Nanobody design against a Bacteroides 4'-phosphopantetheinyl transferase

The site on this Bacteroides 4'-phosphopantetheinyl transferase family protein sets aromatic and aliphatic side chains beside charged ones. A binder has to cover that greasy surface without leaving buried charges unpaired. All structures and binding outcomes here are computed predictions, and none has been measured.

The target sequence: MGRCAAHRALQTLQKEIVPILKGRDGEPIWPFDIVGSISHKDAIAVAAVGKKKRYKGIGVDIEDQTTILSKKEYSLFCTPKEMECIDKKKISPIDIFSRKEAIIKAYYTTYNKLYNWIDIDTINVSKGLNVTRMCTFKKENFIINLCCVEK

The starting nanobody: QVQLQESGGGLEQAGDSLRLSCAASGLTFLRPIAGWFRQAPGKEREFVAYIYRSGDITYYTNSVKGRFTISRDNAKNTVYLQMNSLKPEDTAVYYCARQVRVDNPLSAESYDYWGQGTQVTVSS

Modelled complex:
């Protein structure tokens, strides 16, 4: 189970652990005052939760950080600035992908809109009146990105 | 090379159920959106449903909400459309499609790969 990484992510955001229930079709059913996100990679699952009074949306993503992406592949989701960071070896393409996935999920809950990859800026995620925060966790071969949109 | 193959179409009576499958082959890491479209004779291809790679973000055209369910099995690289309470107006060729990046999932022009279609016919 990937509970160790999920436990640390939950404690960073909520300071407490909340049980996650599954619906009939396997989808998560959050407590009525909770917003959350789940991600799976291989045999590992991670979850992040927060209170609706504090958070508009939460997104989490887990990826295998050994994943190799060609320039043709990461040009599909990277901005020019993100491509520059990859070229300078400041961040891996799979890390940027995972950040975008976390942001898209958080924004979907917050704004009820599925954002395009190219329109997401992982370098500067705080914008407007809504505070967006990113946390990155690495354990073994996995990278976990957490995005929170505060009220 | 990415190839999409629909299956499960056929002739059904109104009120019956049918499950369509769309198997994909090829490298599929960056296929965030899978969609179903349909085209009735003499009409334009219309959006039916889409599902995001996470499996928990879905959207349906109004005429199928509550009757159709889209799902995906990423391990099998397969997308499904469960069609319950079929109506004669559901008669069409059904196409599955995939995007290589997130774009307008309601627009057929935003999809990069298409299956050849499977016929669904619903009689009264």
């Amino acid at each position: 189970m990937g509970r160790c990484a999920a436990h640390r992510a939950l404690q960073t955001l909520q300071k407490e652990i909340v049980p996650i229930l599954k619906g009939r079709d396997g989808e998560p059913i959050w407590p009525f005052d909770i917003v959350g996100s789940i991600s799976h990679k291989d045999a590992i699952a991670v979850a992040a939760v927060g209170k609706k009074k504090r958070y508009k949306g939460i997104g989490v993503d887990i990826e295998d950080q050994t994943t190799i992406l060609s320039k043709k592949e990461y040009s599909l989701f990277c901005t020019p600035k993100e491509m520059e960071c990859i070229d300078k070896k400041k961040i891996s393409p799979i890390d940027i992908f995972s950040r975008k996935e976390a942001i898209i999920k958080a924004y979907y809950t917050t704004y009820n809109k599925l954002y395009n990859w190219i329109d997401i800026d992982t370098i500067n995620v705080s914008k407007g009146l809504n505070v967006t925060r990113m946390c990155t966790f690495k354990k073994e071969n996995f990278i976990i990105n957490l995005c929170c949109v505060e009220k | 090379q990415v190839q999409l193959q629909e299956s499960g179409g056929g002739l059904e009576q109104a009120g019956d159920s049918l499950r369509l499958s769309c198997a994909a082959s090829g490298l599929t890491f960056l296929r965030p959106i899978a969609g179903w479209f349909r085209q009735a004779p003499g009409k334009e291809r219309e959006f039916v449903a889409y599902i995001y790679r996470s499996g928990d973000i879905t959207y349906y055209t109004n005429s199928v909400k509550g009757r159709f369910t889209i799902s995906r099995d990423n391990a099998k690289n397969t997308v499904y459309l469960q069609m319950n309470s079929l109506k004669p107006e559901d008669t069409a060729v059904y196409y599955c499609a995939r995007q290589v990046r997130v774009d307008n999932p309601l627009s057929a022009e935003s999809y990069d790969y298409w299956g050849q279609g499977t016929q669904v016919t619903v009689s009264s």

Numbering runs sequentially along each chain, not by an antibody scheme. At the start, the binder's CDR1 lies against target Phe77, Phe97 and Trp117, CDR2 reaches target Glu63, Glu101 and Tyr108, and CDR3 meets target Leu114 and Asn116. Each design is made from the baseline, the best design so far.

A34M/S110G likely makes the nanobody a tighter binder than the start, and both mutations enter the baseline. Neither position 34 in CDR1 nor 110 in CDR3 has a lasting target contact, before or after. Binder Arg101 gains target Ile118 and binder Phe29 loses target Thr67, but these shifts do not explain the gain, and neither mutation can be credited alone.

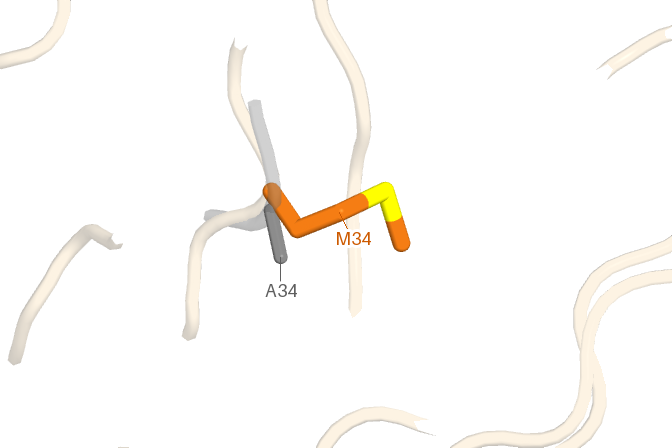
A34M, with no target residue near enough to draw; close-ups show old side chains gray, new ones orange and target residues blue. Throughout, dashed lines are the polar contacts of just the one model drawn; some don't hold up in repeat predictions, and the text doesn't count them.

In short, the prediction for S54L/I57K is far worse. In the baseline's CDR2, Ser54 rests against target Lys105 and Ile57 against target Tyr108. The mutant cannot be placed reliably. Leucine may crowd its neighbors, or lysine may suit the aromatic contact poorly.

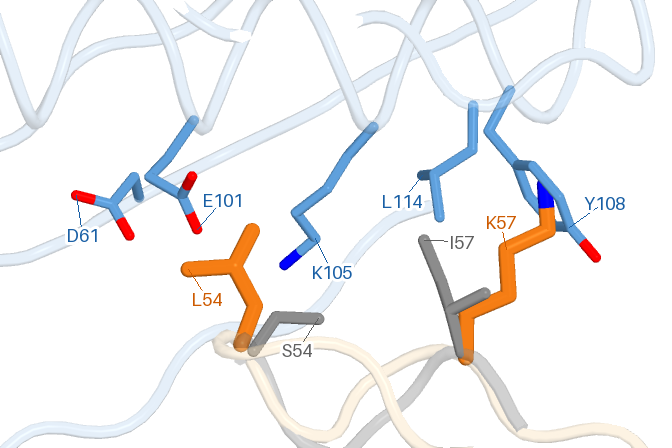
S54L/I57K laid onto the earlier pose, with target Asp61, Glu101, Lys105, Tyr108 and Leu114.

Modelling places F29L/Y52Q far below the baseline. Binder Phe29 in CDR1 touches target Leu69, while binder Tyr52 in CDR2 hydrogen-bonds to target Glu101 and Trp117 and lies against Ile104 and Leu114. No dependable complex emerges for the mutant. Glutamine probably cannot replace both ring and hydroxyl, though F29L may contribute.

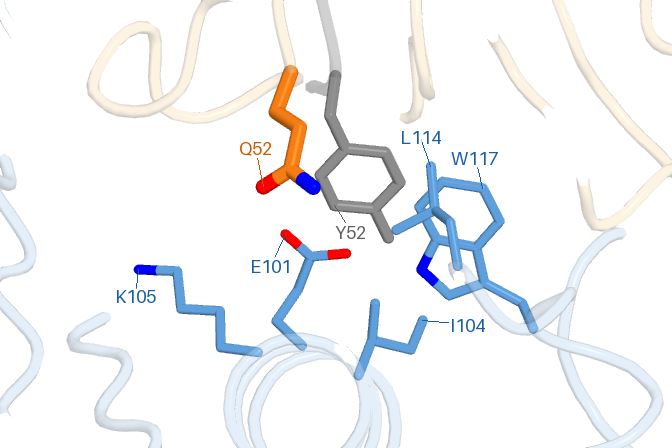
Y52Q with target Glu101, Ile104, Lys105, Leu114 and Trp117.

With D56P, predicted binding comes out weaker than for the baseline. Asp56 in CDR2 forms a salt bridge with target Lys105, whereas proline touches target Glu27 and Pro28, and binder Phe29 regains target Thr67. The new packing apparently does not repay the lost charge pair.

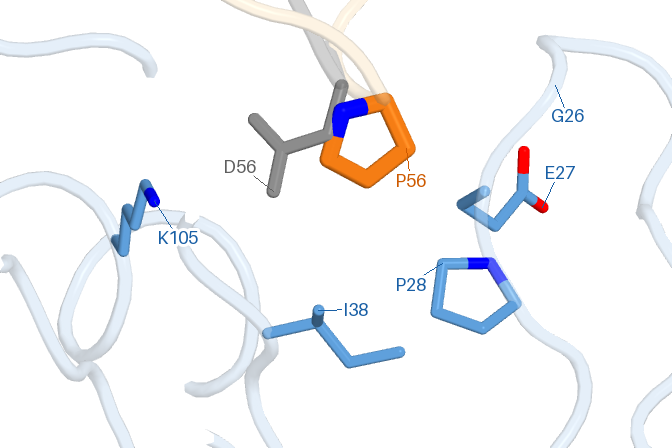
D56P with target Glu27, Pro28, Ile38 and Lys105.

R53K/V100R is predicted to weaken binding greatly. Arg53 in CDR2 pairs with target Glu63 and Glu101 and leans on Phe97, while Val100 in CDR3 has no stable contact. The mutant's position is uncertain. Lysine keeps the charge but may not span two carboxylates as arginine does; the new binder Arg100 could also be responsible.

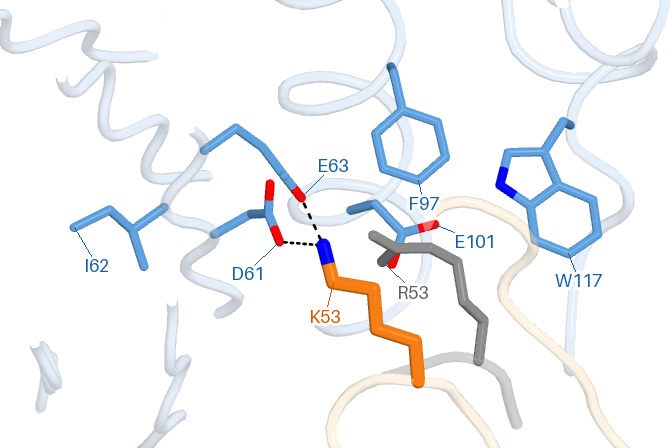
R53K with target Asp61, Glu63, Phe97, Glu101 and Trp117.

Where F29D/V102L is made, computed affinity falls sharply. In the baseline, Phe29 meets target Leu69, and Val102 in CDR3 fits against target Leu114 and Asn116, with a backbone hydrogen bond to the latter. The mutant has no convincing binding mode. A carboxylate on hydrophobic surface is a plausible cause, as is leucine's extra bulk.

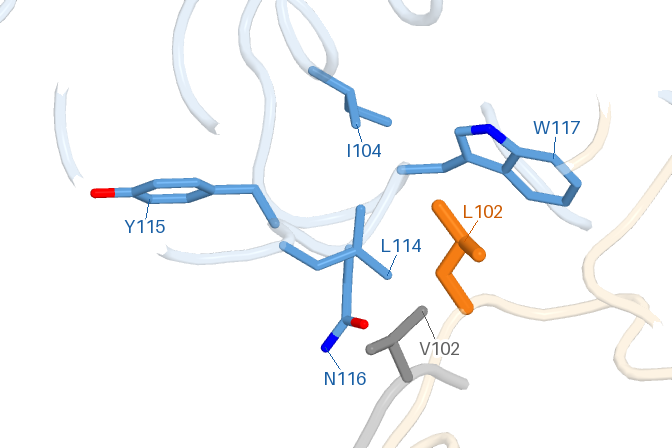
V102L with target Ile104, Leu114, Tyr115, Asn116 and Trp117.

R31G is expected to give a looser binder than the baseline. Arg31 in CDR1 only grazes target Trp117, and glycine holds no contact, although binder Thr28 gains a hydrogen bond to target Glu73. The contacts explain little; glycine may leave the loop too flexible.

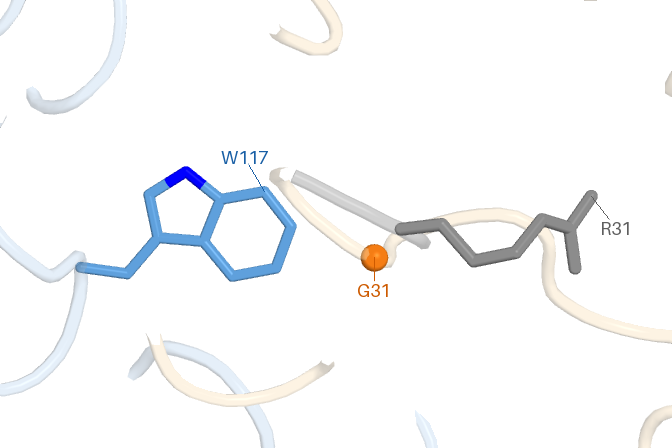
R31G with target Trp117.

In a word, the prediction for R101G is worse. Binder Arg101 in CDR3 lies along target Asn116 and Ile118, whereas glycine merely brushes Asn116 and Trp117. Elsewhere, binder Pro32 loses its packing and Tyr52 its hydrogen bond with target Trp117. Binder Arg31 takes over target Glu63 from binder Arg53, but nears the like charge of target Lys41. Removing the side chain seems to unsettle all three loops.

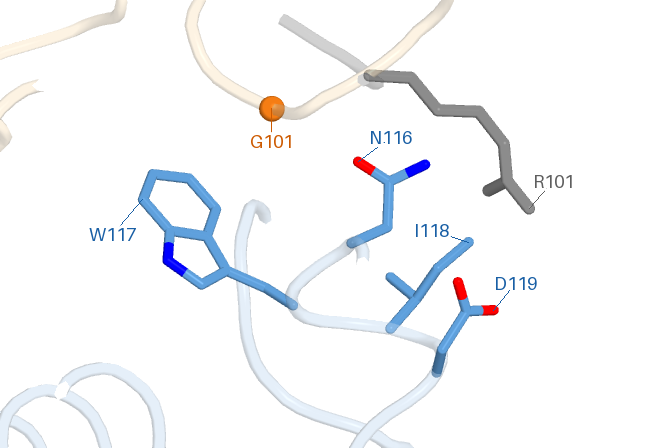
R101G with target Asn116, Trp117, Ile118 and Asp119.

Y52W severely weakens modelled binding. Binder Tyr52 hydrogen-bonds to target Glu101 and Trp117, and with tryptophan there the nanobody finds no reliable placement. An aromatic ring alone appears insufficient: the indole is larger and lacks the hydroxyl.

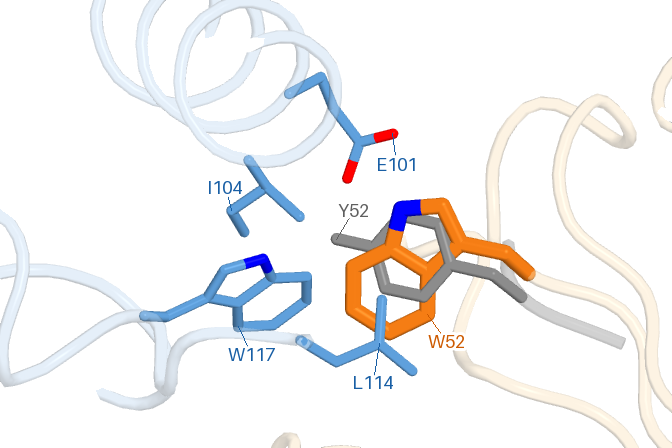
Y52W with target Glu101, Ile104, Leu114 and Trp117.

With L30F/P32Y in CDR1, predicted affinity drops steeply. Binder Leu30 nestles among target Glu73, Phe77 and Trp117, and binder Pro32 also rests on Trp117. Phenylalanine only skims target Lys41 and Phe97, and tyrosine hardly reaches target Leu76. Binder Tyr50 picks up target Leu114, but the contacts from binder Phe29 to target Leu69 and from binder Arg101 to target Ile118 disappear. One or both rings are probably too large to fit.

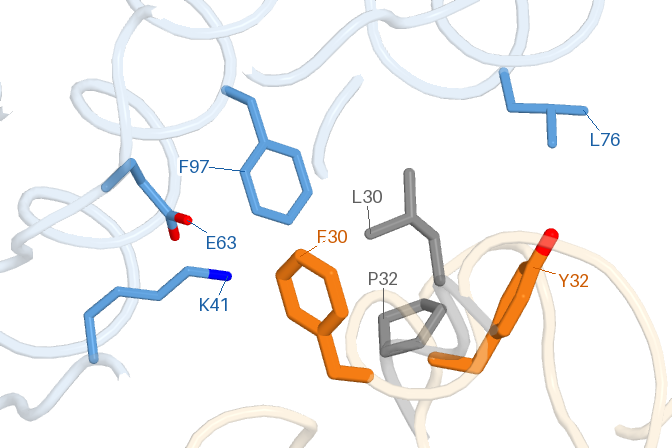
L30F/P32Y, the old binder laid onto the new pose, with target Lys41, Glu63, Leu76 and Phe97.

The computation puts I57E/V100T far below the baseline. Binder Ile57 contacts target Tyr108, binder Val100 has no regular partner, and the mutant yields no trustworthy complex. Putting a charge in place of a hydrophobic contact is the likelier cause, though it is not tested alone.

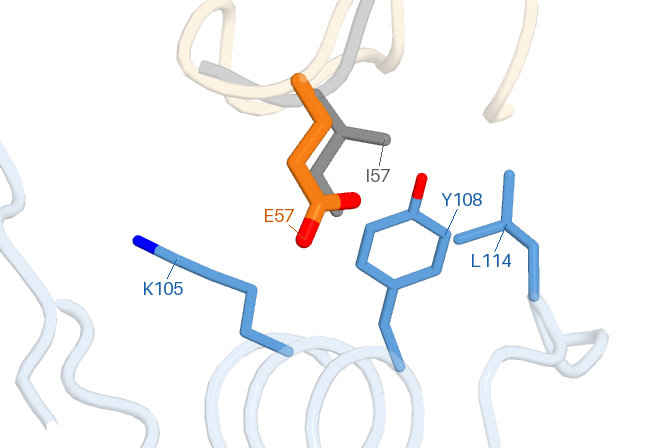
I57E laid onto the earlier pose, with target Lys105, Tyr108 and Leu114.

With R31T, modelled binding comes out stronger, and the mutation joins the baseline. Threonine gives up arginine's faint touch on target Trp117, and binder Arg101 loses target Ile118, so no new contact explains the gain. Since glycine fares worse here, shedding arginine seems insufficient; a small, branched side chain may steady CDR1.

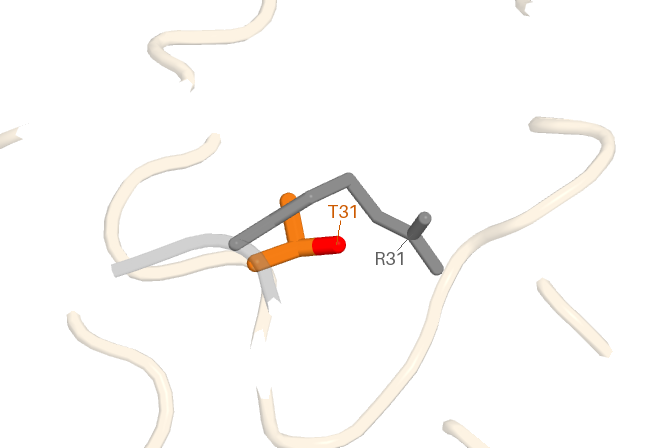
R31T, with no target residue near enough to draw.

V102S is predicted to weaken binding. Serine keeps target Leu114 and hydrogen-bonds to the backbone of target Tyr115, but loses valine's packing and backbone hydrogen bond with target Asn116. Binder Arg53 adds a salt bridge to target Asp61, and binder Ser54 touches target Lys105. Valine's nonpolar fit appears to be worth more than these additions.

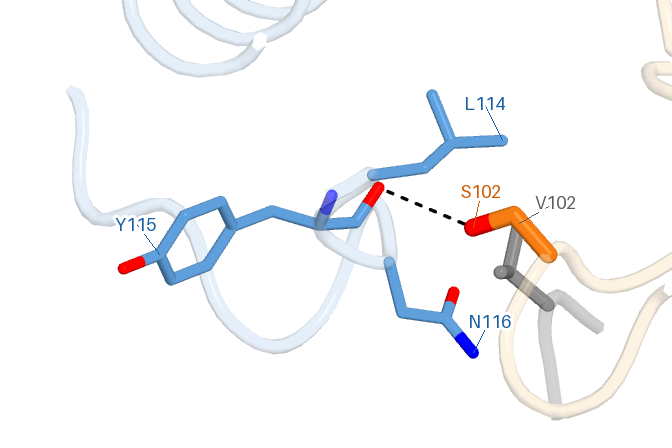
V102S with target Leu114, Tyr115 and Asn116.

Where L30I/P32Y is made, expected affinity plunges. Of leucine's target partners, Glu73, Phe77, Phe97 and Trp117, isoleucine keeps only Phe97, and tyrosine loses proline's hold on Trp117. The nanobody shifts, picking up target Glu73 and Leu76 through other residues, while its Phe29 leaves target Leu69 and Phe97 and its Tyr52 loses the bond to Trp117. Both designs containing P32Y fare badly, which casts suspicion on tyrosine, but both also replace binder Leu30.

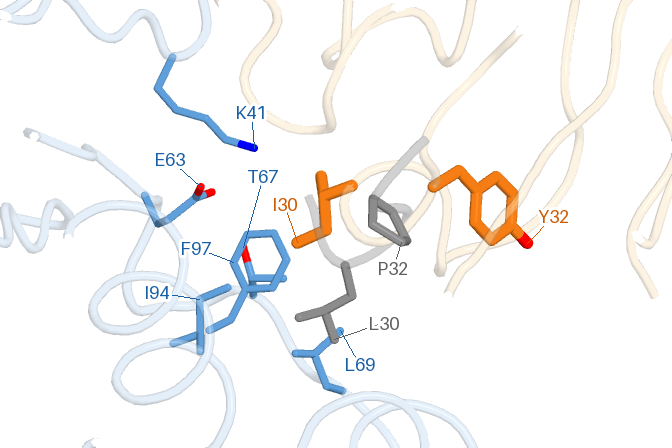
L30I/P32Y, the old binder laid onto the new pose, with target Lys41, Glu63, Leu69, Ile94 and Phe97.

Y52K is predicted to make a much looser binder than the baseline. Lysine could in principle pair with target Glu101, yet no credible complex results. A flexible chain presumably cannot reproduce tyrosine's flat packing against target Ile104 and Leu114 together with its hydrogen bonds.

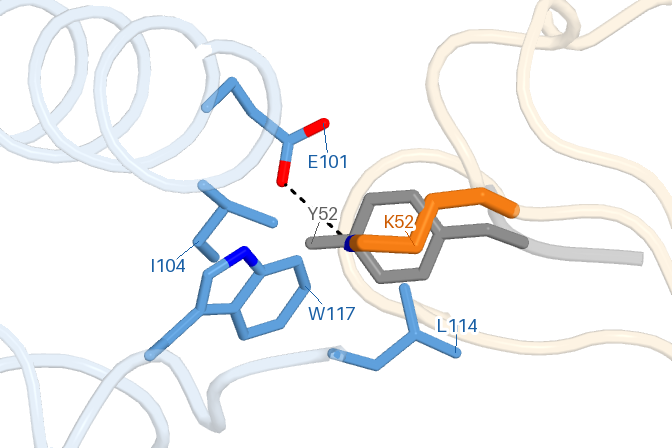
Y52K with target Glu101, Ile104, Leu114 and Trp117.

The computed verdict on I33F/R53S is much worse. In CDR1, phenylalanine turns isoleucine's glancing contact with target Leu114 into firmer packing. Serine hydrogen-bonds to target Glu101 and still touches Trp117, but arginine's salt bridges and its contact with target Phe97 are gone. Binder Tyr52 also loses target Ile104, while binder Leu30 gains target Leu76. The lost charge pairing probably dominates, although the mutations are not separated.

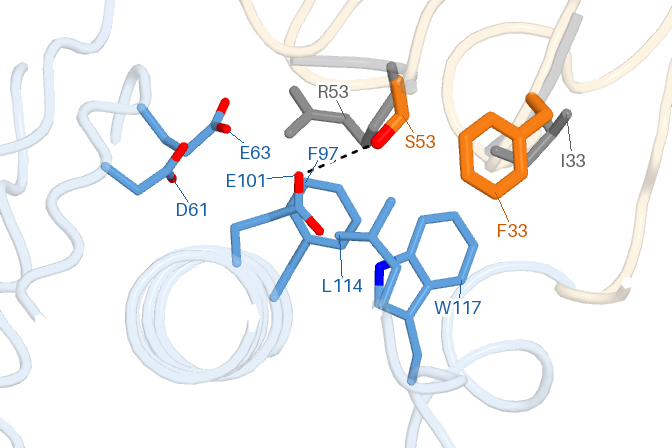
I33F/R53S with target Asp61, Glu63, Phe97, Glu101, Leu114 and Trp117.

Modelling ranks Y52H far beneath the baseline. Histidine still lies against target Ile104 and Leu114, but the hydrogen bonds to Glu101 and Trp117 vanish, and neither it nor binder Arg53 packs against target Glu101. Alongside the other substitutions here, this suggests that the site needs a hydroxyl held at tyrosine's reach.

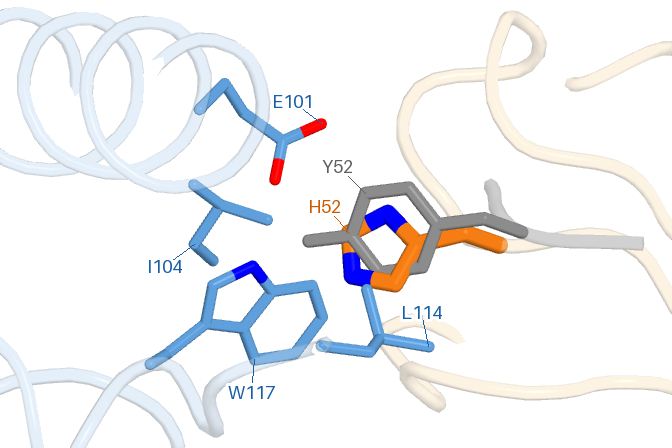
Y52H with target Glu101, Ile104, Leu114 and Trp117.

With I57L, predicted binding comes out weaker than for the baseline. Both isomers rest against target Tyr108, so the contacts do not explain the difference. Isoleucine's branching next to the backbone may suit the ring or the loop better.

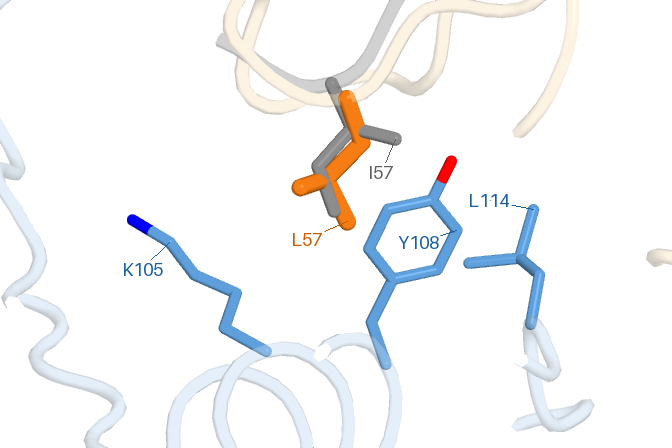
I57L with target Lys105, Tyr108 and Leu114.

The best design overall is R31T/A34M/S110G. It is predicted to bind far better than the start, with moderate confidence in the modelled interface.

Its sequence: QVQLQESGGGLEQAGDSLRLSCAASGLTFLTPIMGWFRQAPGKEREFVAYIYRSGDITYYTNSVKGRFTISRDNAKNTVYLQMNSLKPEDTAVYYCARQVRVDNPLSAEGYDYWGQGTQVTVSS

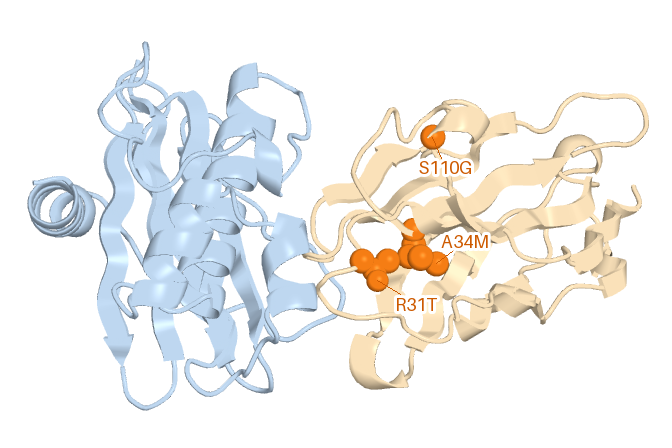
The final complex, target pale blue and binder pale orange, with side chains that differ from the start as orange spheres.

The predictions favor a binder built around Tyr52, whose ring covers target Ile104 and Leu114 while it hydrogen-bonds to target Glu101 and Trp117. Single mutations also support binder Asp56 opposite target Lys105, Ile57 on target Tyr108, and long Arg101 and compact, nonpolar Val102 along the target loop at Asn116. Paired mutations suggest, less firmly, keeping binder Arg53 between target Glu63 and Glu101, and binder Phe29, Leu30 and Pro32 on the hydrophobic surface of target Leu69, Phe77, Phe97 and Trp117.

The predictions disfavor every tested replacement of binder Tyr52, glycine at binder position 31 or 101, and designs that remove salt bridges, put charges on hydrophobic contacts or add rings at binder positions 30 and 32. Even an isomer swap can be costly. The favored mutations all lie at positions with little or no direct target contact, and they leave the main contacting side chains as they are.